The target is a thioredoxin from the bacterial candidate phyla: MKEQESATADNPLSKALKSKRPVLADFGRGTCIPCKMMQPILEKLQKEYAGKAEVLIIDVGEYAALARKYKIMMIPTQIFFDPSGKEVYRHQGFMPEQDIIAQLKKMGVE

The starting binder is a nanobody: QVQLVESGGGLVQPGRSLRLSCAASGYDFEFYWMAWYRQAPGKQRELVASILVDDVTDYADSVKGRFTISRDNGKNTVYLQMNSLKPEDTAVYYCNVKNSDYWGQGTQVTVSS

The two are predicted to dock like this:
């Protein structure tokens, strides 16, 4: 039987997807070294893209059901969603800031 | 090239224990979600347990409290400790990089008197 888990309930990603803005969701864990390297980049971009894109840091321990729903294979993983809530791109491993900015520009975010 | 090699299966009596091992190679094992699945004759393959990091684990309800998944990143190995085995645990057990097409060949576990 396919399990419809609480990942479809209220969570940070489902809330962000309702915003009708592009969303970047980073799936990671604070004990993971490349995930730690992502955190200052994502916090900076959260501030810089406020009102233009949702930038989320999702802990896979806290939100394991969500990581299962989006079929995370390794951490960190970054998933980009367009304003309609559709996944348009994902990257596995550390993603440099300039690459994140480039992807957001491809999605129409300045 | 990714390789997953299971070992530790066998024929055991009910109530006994087995420890399965999965030796992994060909990728950065430490950061990947690893899983054990099983498939009994005439049934679909089902998730038994998974582990991403030591404190992010999942278990099928049927094995909670009896089975323990663990990993040794220094040896690139995932373990499944199976205690209090029952006949319904009889299956081929597969190691898998979760959410991927990478599977081991499987190891048979048979629990029978």
């Amino acid at each position: 039987m396919k399990e419809q888990e609480s990942a479809t309930a209220d969570n940070p990603l489902s809330k962000a997807l309702k915003s009708k803005r592009p969303v970047l969701a980073d799936f990671g864990r604070g004990t993971c070294i490349p995930c730690k390297m992502m955190q200052p980049i994502l916090e900076k971009l959260q501030k810089e893209y406020a009102g233009k894109a949702e930038v989320l840091i999702i802990d896979v321990g806290e939100y394991a059901a969500l990581a299962r729903k989006y079929k995370i294979m390794m951490i960190p993983t970054q998933i980009f969603f367009d304003p309609s809530g559709k996944e348009v791109y994902r990257h596995q491993g550390f993603m440099p800031e300039q690459d994140i900015i480039a992807q957001l520009k491809k999605m129409g975010v300045e | 090239q990714v390789q997953l090699v299971e070992s530790g299966g066998g024929l055991v009596q009910p109530g006994r224990s087995l420890r399965l091992s999965c030796a992994a190679s060909g990728y950065d094992f430490e950061f990947y979600w690893m899983a054990w699945y099983r498939q009994a004759p005439g049934k679909q393959r089902e998730l038994v347990a998974s582990i991403l990091v030591d404190d992010v684990t999942d278990y099928a309800d049927s094995v909670k409290g009896r089975f323990t998944i663990s990993r040794d990143n220094g040896k690139n190995t995932v373990y499944l400790q199976m205690n209090s085995l029952k006949p319904e645990d009889t299956a081929v057990y597969y190691c898998n990089v979760k959410n991927s097409d990478y599977w081991g060949q499987g190891t048979q576990v048979t629990v029978s008197s």

Numbering is sequential along each chain and follows no antibody scheme. The target site has a largely nonpolar center, formed by Cys32, Pro34, Val60 and the loop from Ile72 to Ile75, bordered by the positive charges of Arg29, Arg68 and Lys71. The binder's CDR1 makes backbone hydrogen bonds with this loop, CDR2 reaches both arginines, and CDR3 lies against target Lys71 and Met73. All structures and outcomes here are computed, and none has been confirmed by experiment. Each mutant is built on and compared with the working design, the best one so far.

The first mutant carries F31V, V56A and S100Y. Binder Phe31 rests on target Cys32 and Pro34, Val56 grazes target Arg29, Val60 and Gly61, and Ser100 meets target Met73. The combination is predicted to be strongly deleterious. No reliable bound arrangement emerges, so the new contacts are unknown, although valine would plausibly cover less of the proline than a ring does.

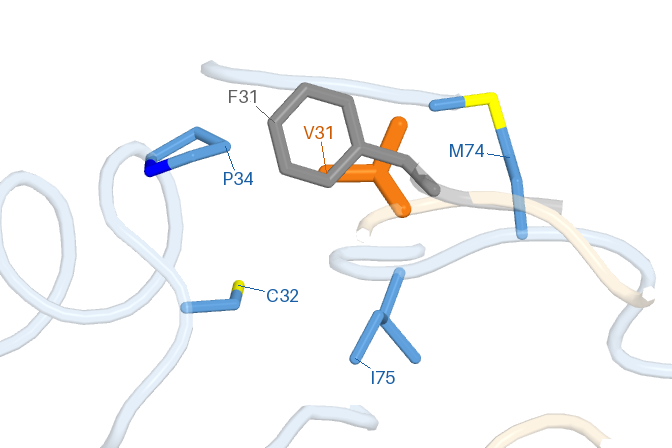
The F31V edit, with the old side chain in gray, the new one in orange, and target Cys32, Pro34, Met74 and Ile75 in blue. Each close-up shows one of several predicted models, with close polar atoms joined by dashes; the text follows the consensus of the predictions, so the two can differ.

F31Y and Y32H change the same phenylalanine and its neighbor, which lies against target Met73 and Met74. The pair is predicted to improve binding and enters the working design. His32 keeps both methionine contacts, while Tyr31 retains the old packing, extends it to target Ile75 and hydrogen-bonds to the backbone of target Ile33. The added hydroxyl may help, but the two edits cannot be credited separately.

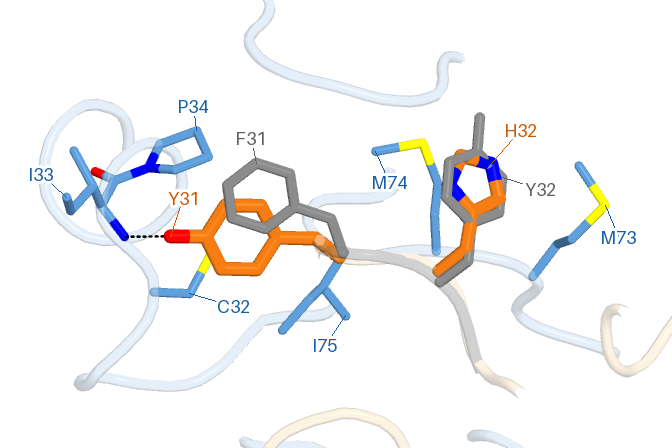
F31Y and Y32H beside target Cys32 to Pro34 and Met73 to Ile75.

The next mutant combines Y31W, V56I and N99R. Besides the new tyrosine, it replaces Val56, now against target Arg29 and Gly61, and Asn99, which touches target Lys71 and bonds to the Ile72 backbone. The modelled interface deteriorates. Trp31 still covers target Pro34, but the hydrogen bonds of the old tyrosine and asparagine side chains are gone. Arg99 also brings a positive charge close to target Lys71, a likely source of repulsion.

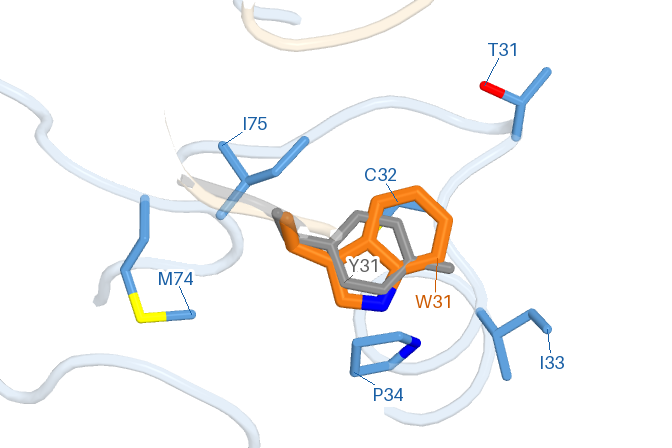
Y31W with target Thr31 to Pro34, Met74 and Ile75.

W33F alone alters a tryptophan that contacts target Ala67 and Ile72 and pairs with the Met73 backbone. The edit is predicted to be roughly neutral and is not retained. Phe33 keeps the backbone bond and lies on target Ile72 and Met73, so the smaller ring appears to trade one contact for another.

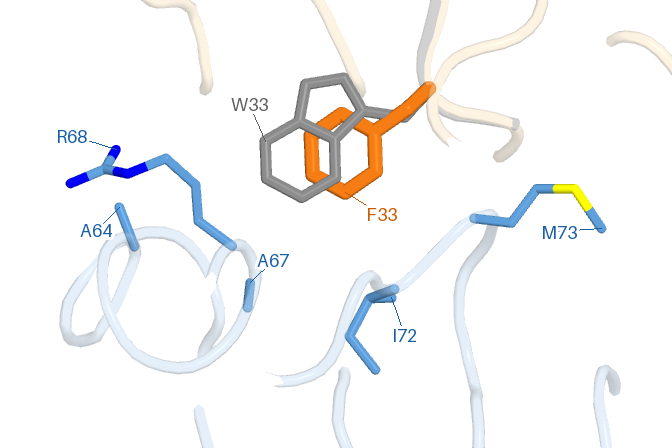
W33F among target Ala64, Ala67, Arg68, Ile72 and Met73.

D58N and S100L replace an aspartate that forms a salt bridge with target Arg68 and a serine that only brushes target Met73. This mutant is expected to be a much weaker binder. Neither new residue holds a lasting contact, and binder His32 and Trp33 lose some of their original packing. Asparagine has the shape of aspartate without its charge, which makes the lost salt bridge a likely contributor.

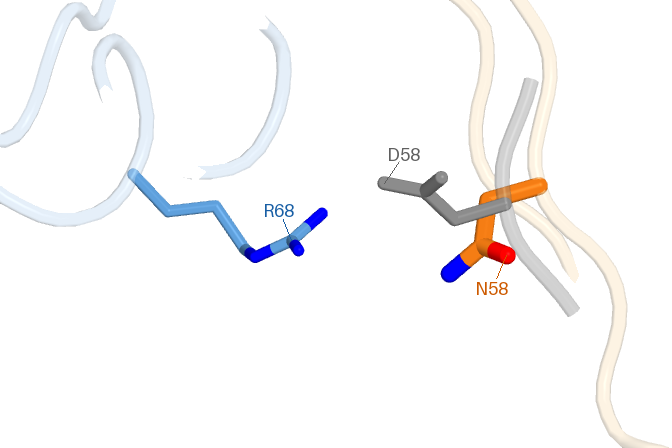
D58N and target Arg68.

Y31K, H32D and D58Y alter the residues facing target Pro34, the two methionines and Arg68, respectively. The set is computed to be highly unfavorable, and the binder can no longer be placed with confidence. Putting charges against nonpolar surface while removing a salt bridge could account for this.

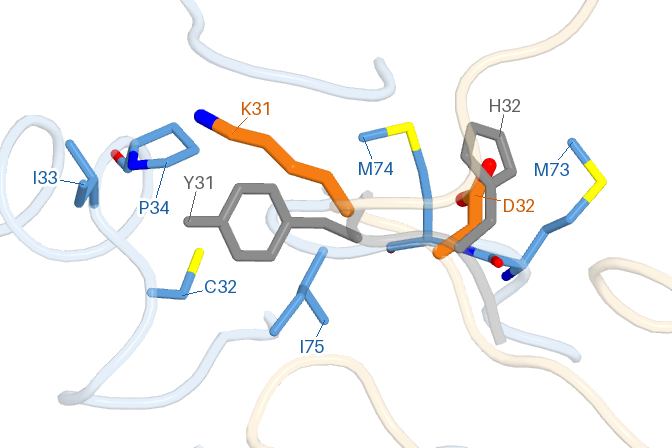
Y31K and H32D, laid onto the earlier design's pose, near target Cys32 to Pro34 and Met73 to Ile75.

Y31F, V56F and N99Q revisit the side chains that bond to the backbone of target Ile33 and Ile72, along with the valine beside target Arg29. They are predicted to impair binding severely. Both hydrogen bonds disappear and the binder shifts, with Phe56 now against target Val60, Ala64, Ala67 and Arg68. The bulky ring may gain these contacts at the expense of the fit elsewhere.

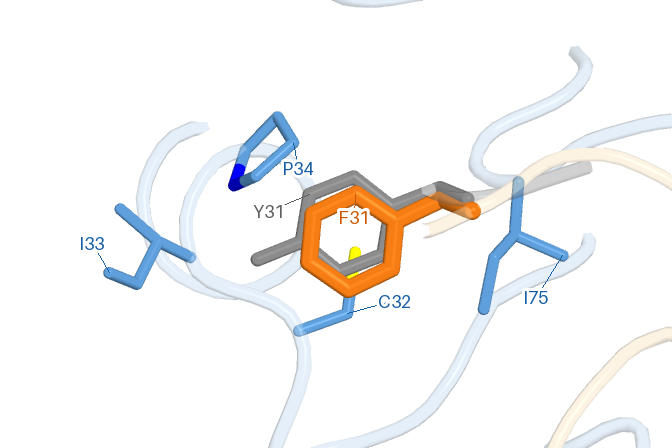
Y31F beside target Cys32, Ile33, Pro34 and Ile75.

Of the residues changed by E30R, T57I and D58E, only Asp58 engages the target steadily, through its bridge to Arg68. This mutant is predicted to be beneficial, and all three edits are carried forward. The contacts do not explain the gain: Arg30 and Ile57 find no stable partner, and Glu58, though still acidic, only grazes target Arg68 in this model.

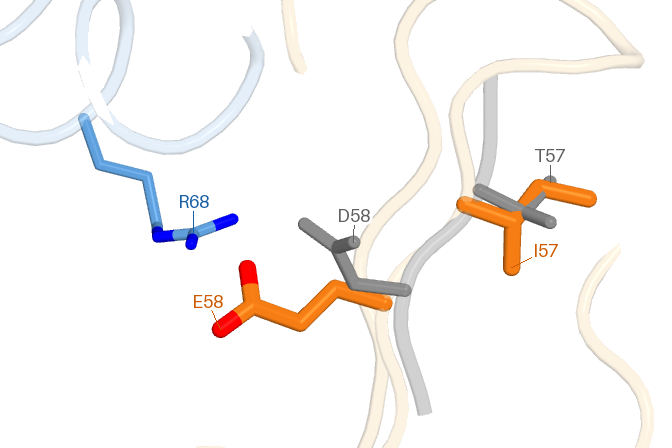
D58E and T57I with target Arg68.

Y31F, W33F and V53P affect the ring on target Pro34, the ring on target Ala67 and Ile72, and a valine lightly touching target Arg29, Thr31 and Ile75. The modelled interface deteriorates sharply. Phe31 cannot bond to target Ile33, Phe33 keeps only its backbone bond, and Pro53 makes no consistent contact. Proline may also constrain CDR2 in an unsuitable shape.

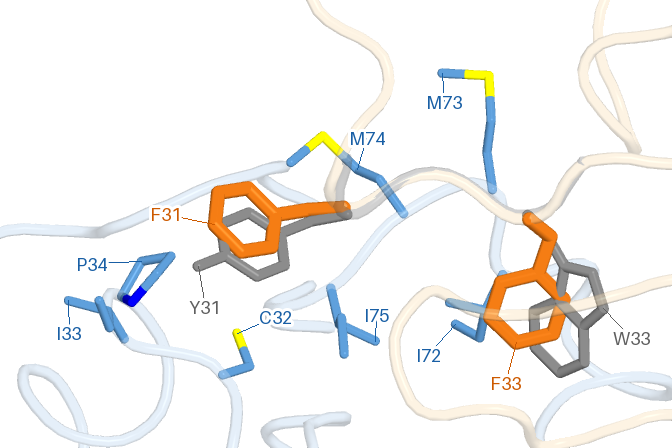
Y31F and W33F near target Cys32 to Pro34 and Ile72 to Ile75.

V53D and V56A replace that same peripheral valine and the one resting on target Arg29. Together they are computed to be unfavorable. Asp53 forms a salt bridge with Arg29, but binder Asp55 loses its own, and Ala56 scarcely reaches the arginine. The extra acid seems merely to take over an existing interaction.

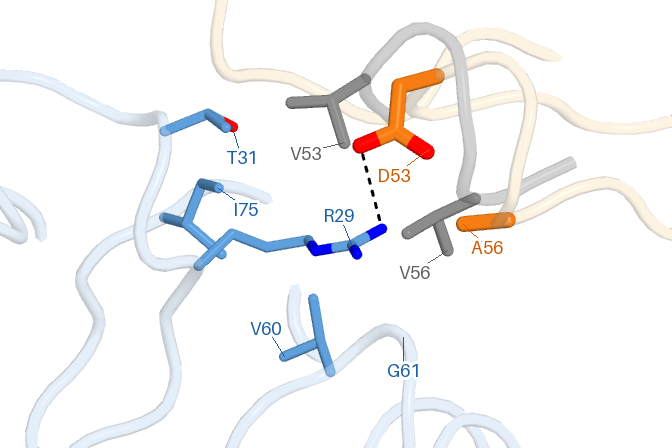
V53D and V56A among target Arg29, Thr31, Val60, Gly61 and Ile75.

W33F is now made alone in the design containing Arg30, Ile57 and Glu58, where the tryptophan still contacts target Ala67 and Ile72. Here it is predicted to improve binding, and it joins the working design. Phe33 keeps target Ile72 and the backbone bond to Met73, and takes over the contact with target Val60 from binder Leu52. Since the same edit is about neutral earlier, the fit of the smaller ring probably depends on the surrounding sequence.

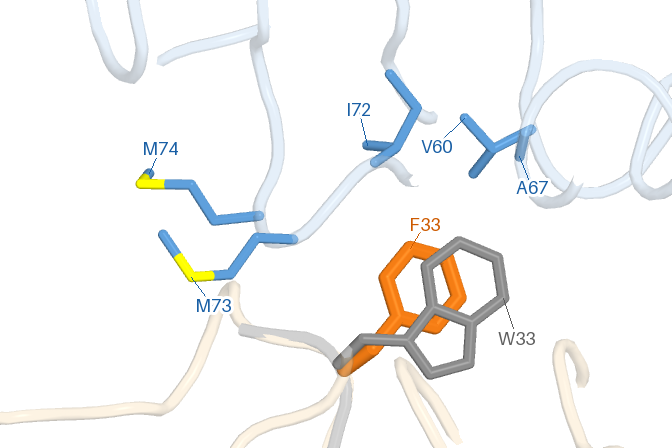
W33F with target Val60, Ala67, Ile72, Met73 and Met74.

L52F and V56I enlarge the side chains lying on target Ile75 and Arg29, respectively. The result is expected to be a far weaker binder. Phe52 has no steady hold on the target, Ile56 moves to target Val60 and Gly61, and the bridge to Arg29 passes from binder Asp55 to Asp54. Added bulk may upset the seating of CDR2.

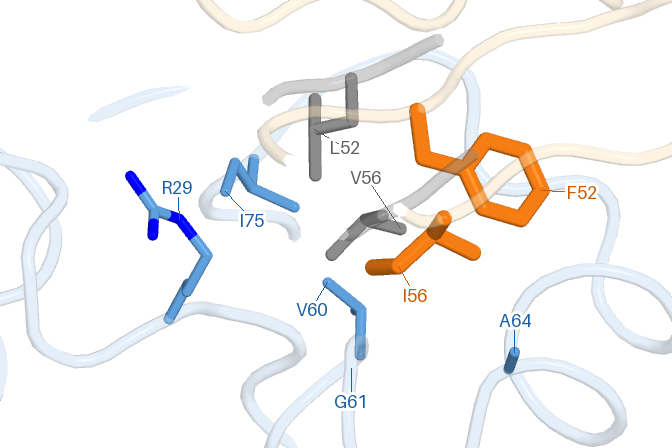
V56I and L52F near target Arg29, Val60, Gly61, Ala64 and Ile75.

D55A removes the carboxylate paired with target Arg29. This single edit is predicted to be strongly deleterious. Ala55 hardly touches the arginine and no other contact changes, so the salt bridge is very likely a major support of the modelled interface.

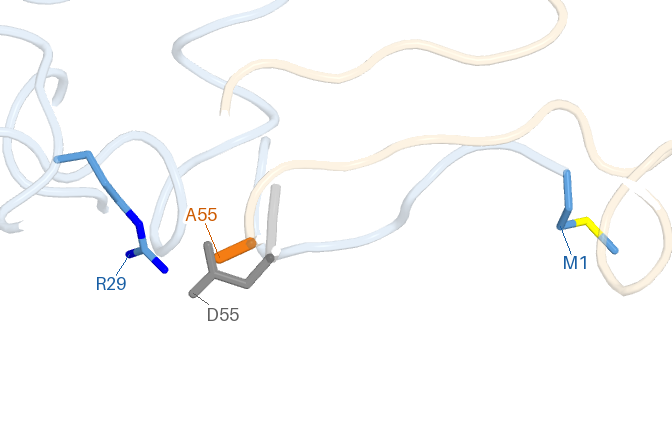
D55A with target Met1 and Arg29.

F33M, E58D and V97M come next. In the working design, Phe33 sits on target Val60 and Ile72, Glu58 now forms a salt bridge with target Arg68, and Val97 contacts target Met73. The mutant is computed to be very unfavorable and yields no dependable complex. The missing ring, the shorter acid and the longer side chain at position 97 could each contribute.

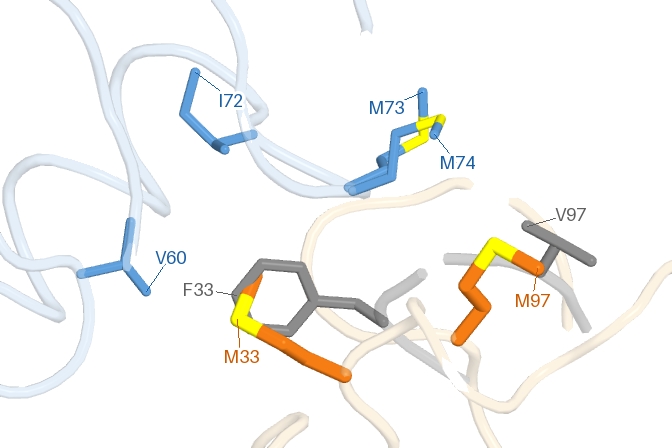
F33M and V97M beside target Val60, Ile72, Met73 and Met74.

Y31L and D55L put leucines in place of the ring on target Cys32, Pro34 and Ile75 and the acid bound to target Arg29. They are predicted to impair binding greatly. Leu31 keeps its backbone bond to Ile75 but no longer packs against it. Leu55 touches target Arg29 and Gly61, yet nonpolar contact is presumably a poor substitute for charge pairing.

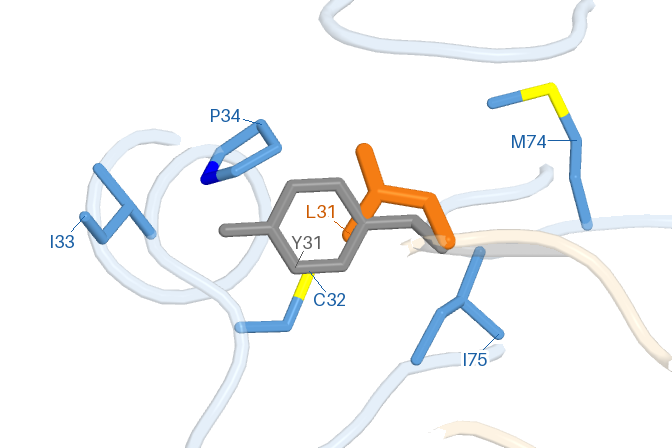
Y31L near target Cys32 to Pro34, Met74 and Ile75.

H32V and D55L change the histidine on target Met73 and Met74 and, again, the partner of target Arg29. The modelled interface deteriorates markedly. Val32 only skims the methionines, and Leu55 lies against the arginine while binder Val56 loses it. Judging from D55A, the missing charge could suffice, so the cost of Val32 remains uncertain.

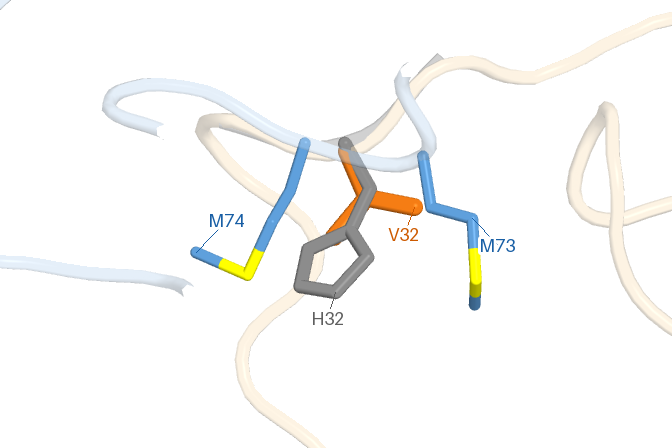
H32V with target Met73 and Met74.

The best design overall carries E30R, F31Y, Y32H, W33F, T57I and D58E. Its interface is modelled with confidence, and it is expected to be a much stronger binder than the starting nanobody: QVQLVESGGGLVQPGRSLRLSCAASGYDFRYHFMAWYRQAPGKQRELVASILVDDVIEYADSVKGRFTISRDNGKNTVYLQMNSLKPEDTAVYYCNVKNSDYWGQGTQVTVSS

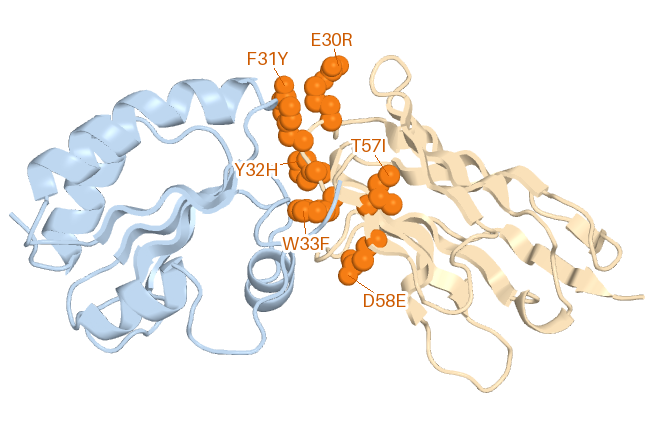
The final complex, with the target in pale blue, the binder in pale orange and the side chains that differ from the start as orange spheres.

Against this thioredoxin, the predictions favor a binder whose CDR1 pairs with the backbone of target Met73 and Ile75 and presents a row of rings: Tyr31 on target Cys32, Pro34 and Ile75, His32 on the two methionines, and Phe33 on target Val60 and Ile72. The tyrosine's hydrogen bond to target Ile33 is absent from the final model, making its packing the more consistent feature, and the preference for phenylalanine over tryptophan at position 33 depends on context.

Around this core, the predictions favor an acid for each target arginine: most clearly Asp55 for Arg29, and also glutamate or aspartate at position 58 for Arg68. Binder Leu52, Val56 and Val97 supply modest aliphatic packing, and the neutral Asn99 bonds to the backbone of target Ile72. The clearest thing to avoid is losing the charge at position 55. Mutants with several edits argue, less directly, against nonaromatic residues at 31 to 33, extra bulk at 52 and 56, proline or a competing acid at 53, an uncharged residue at 58, and a positive charge at 99 beside target Lys71.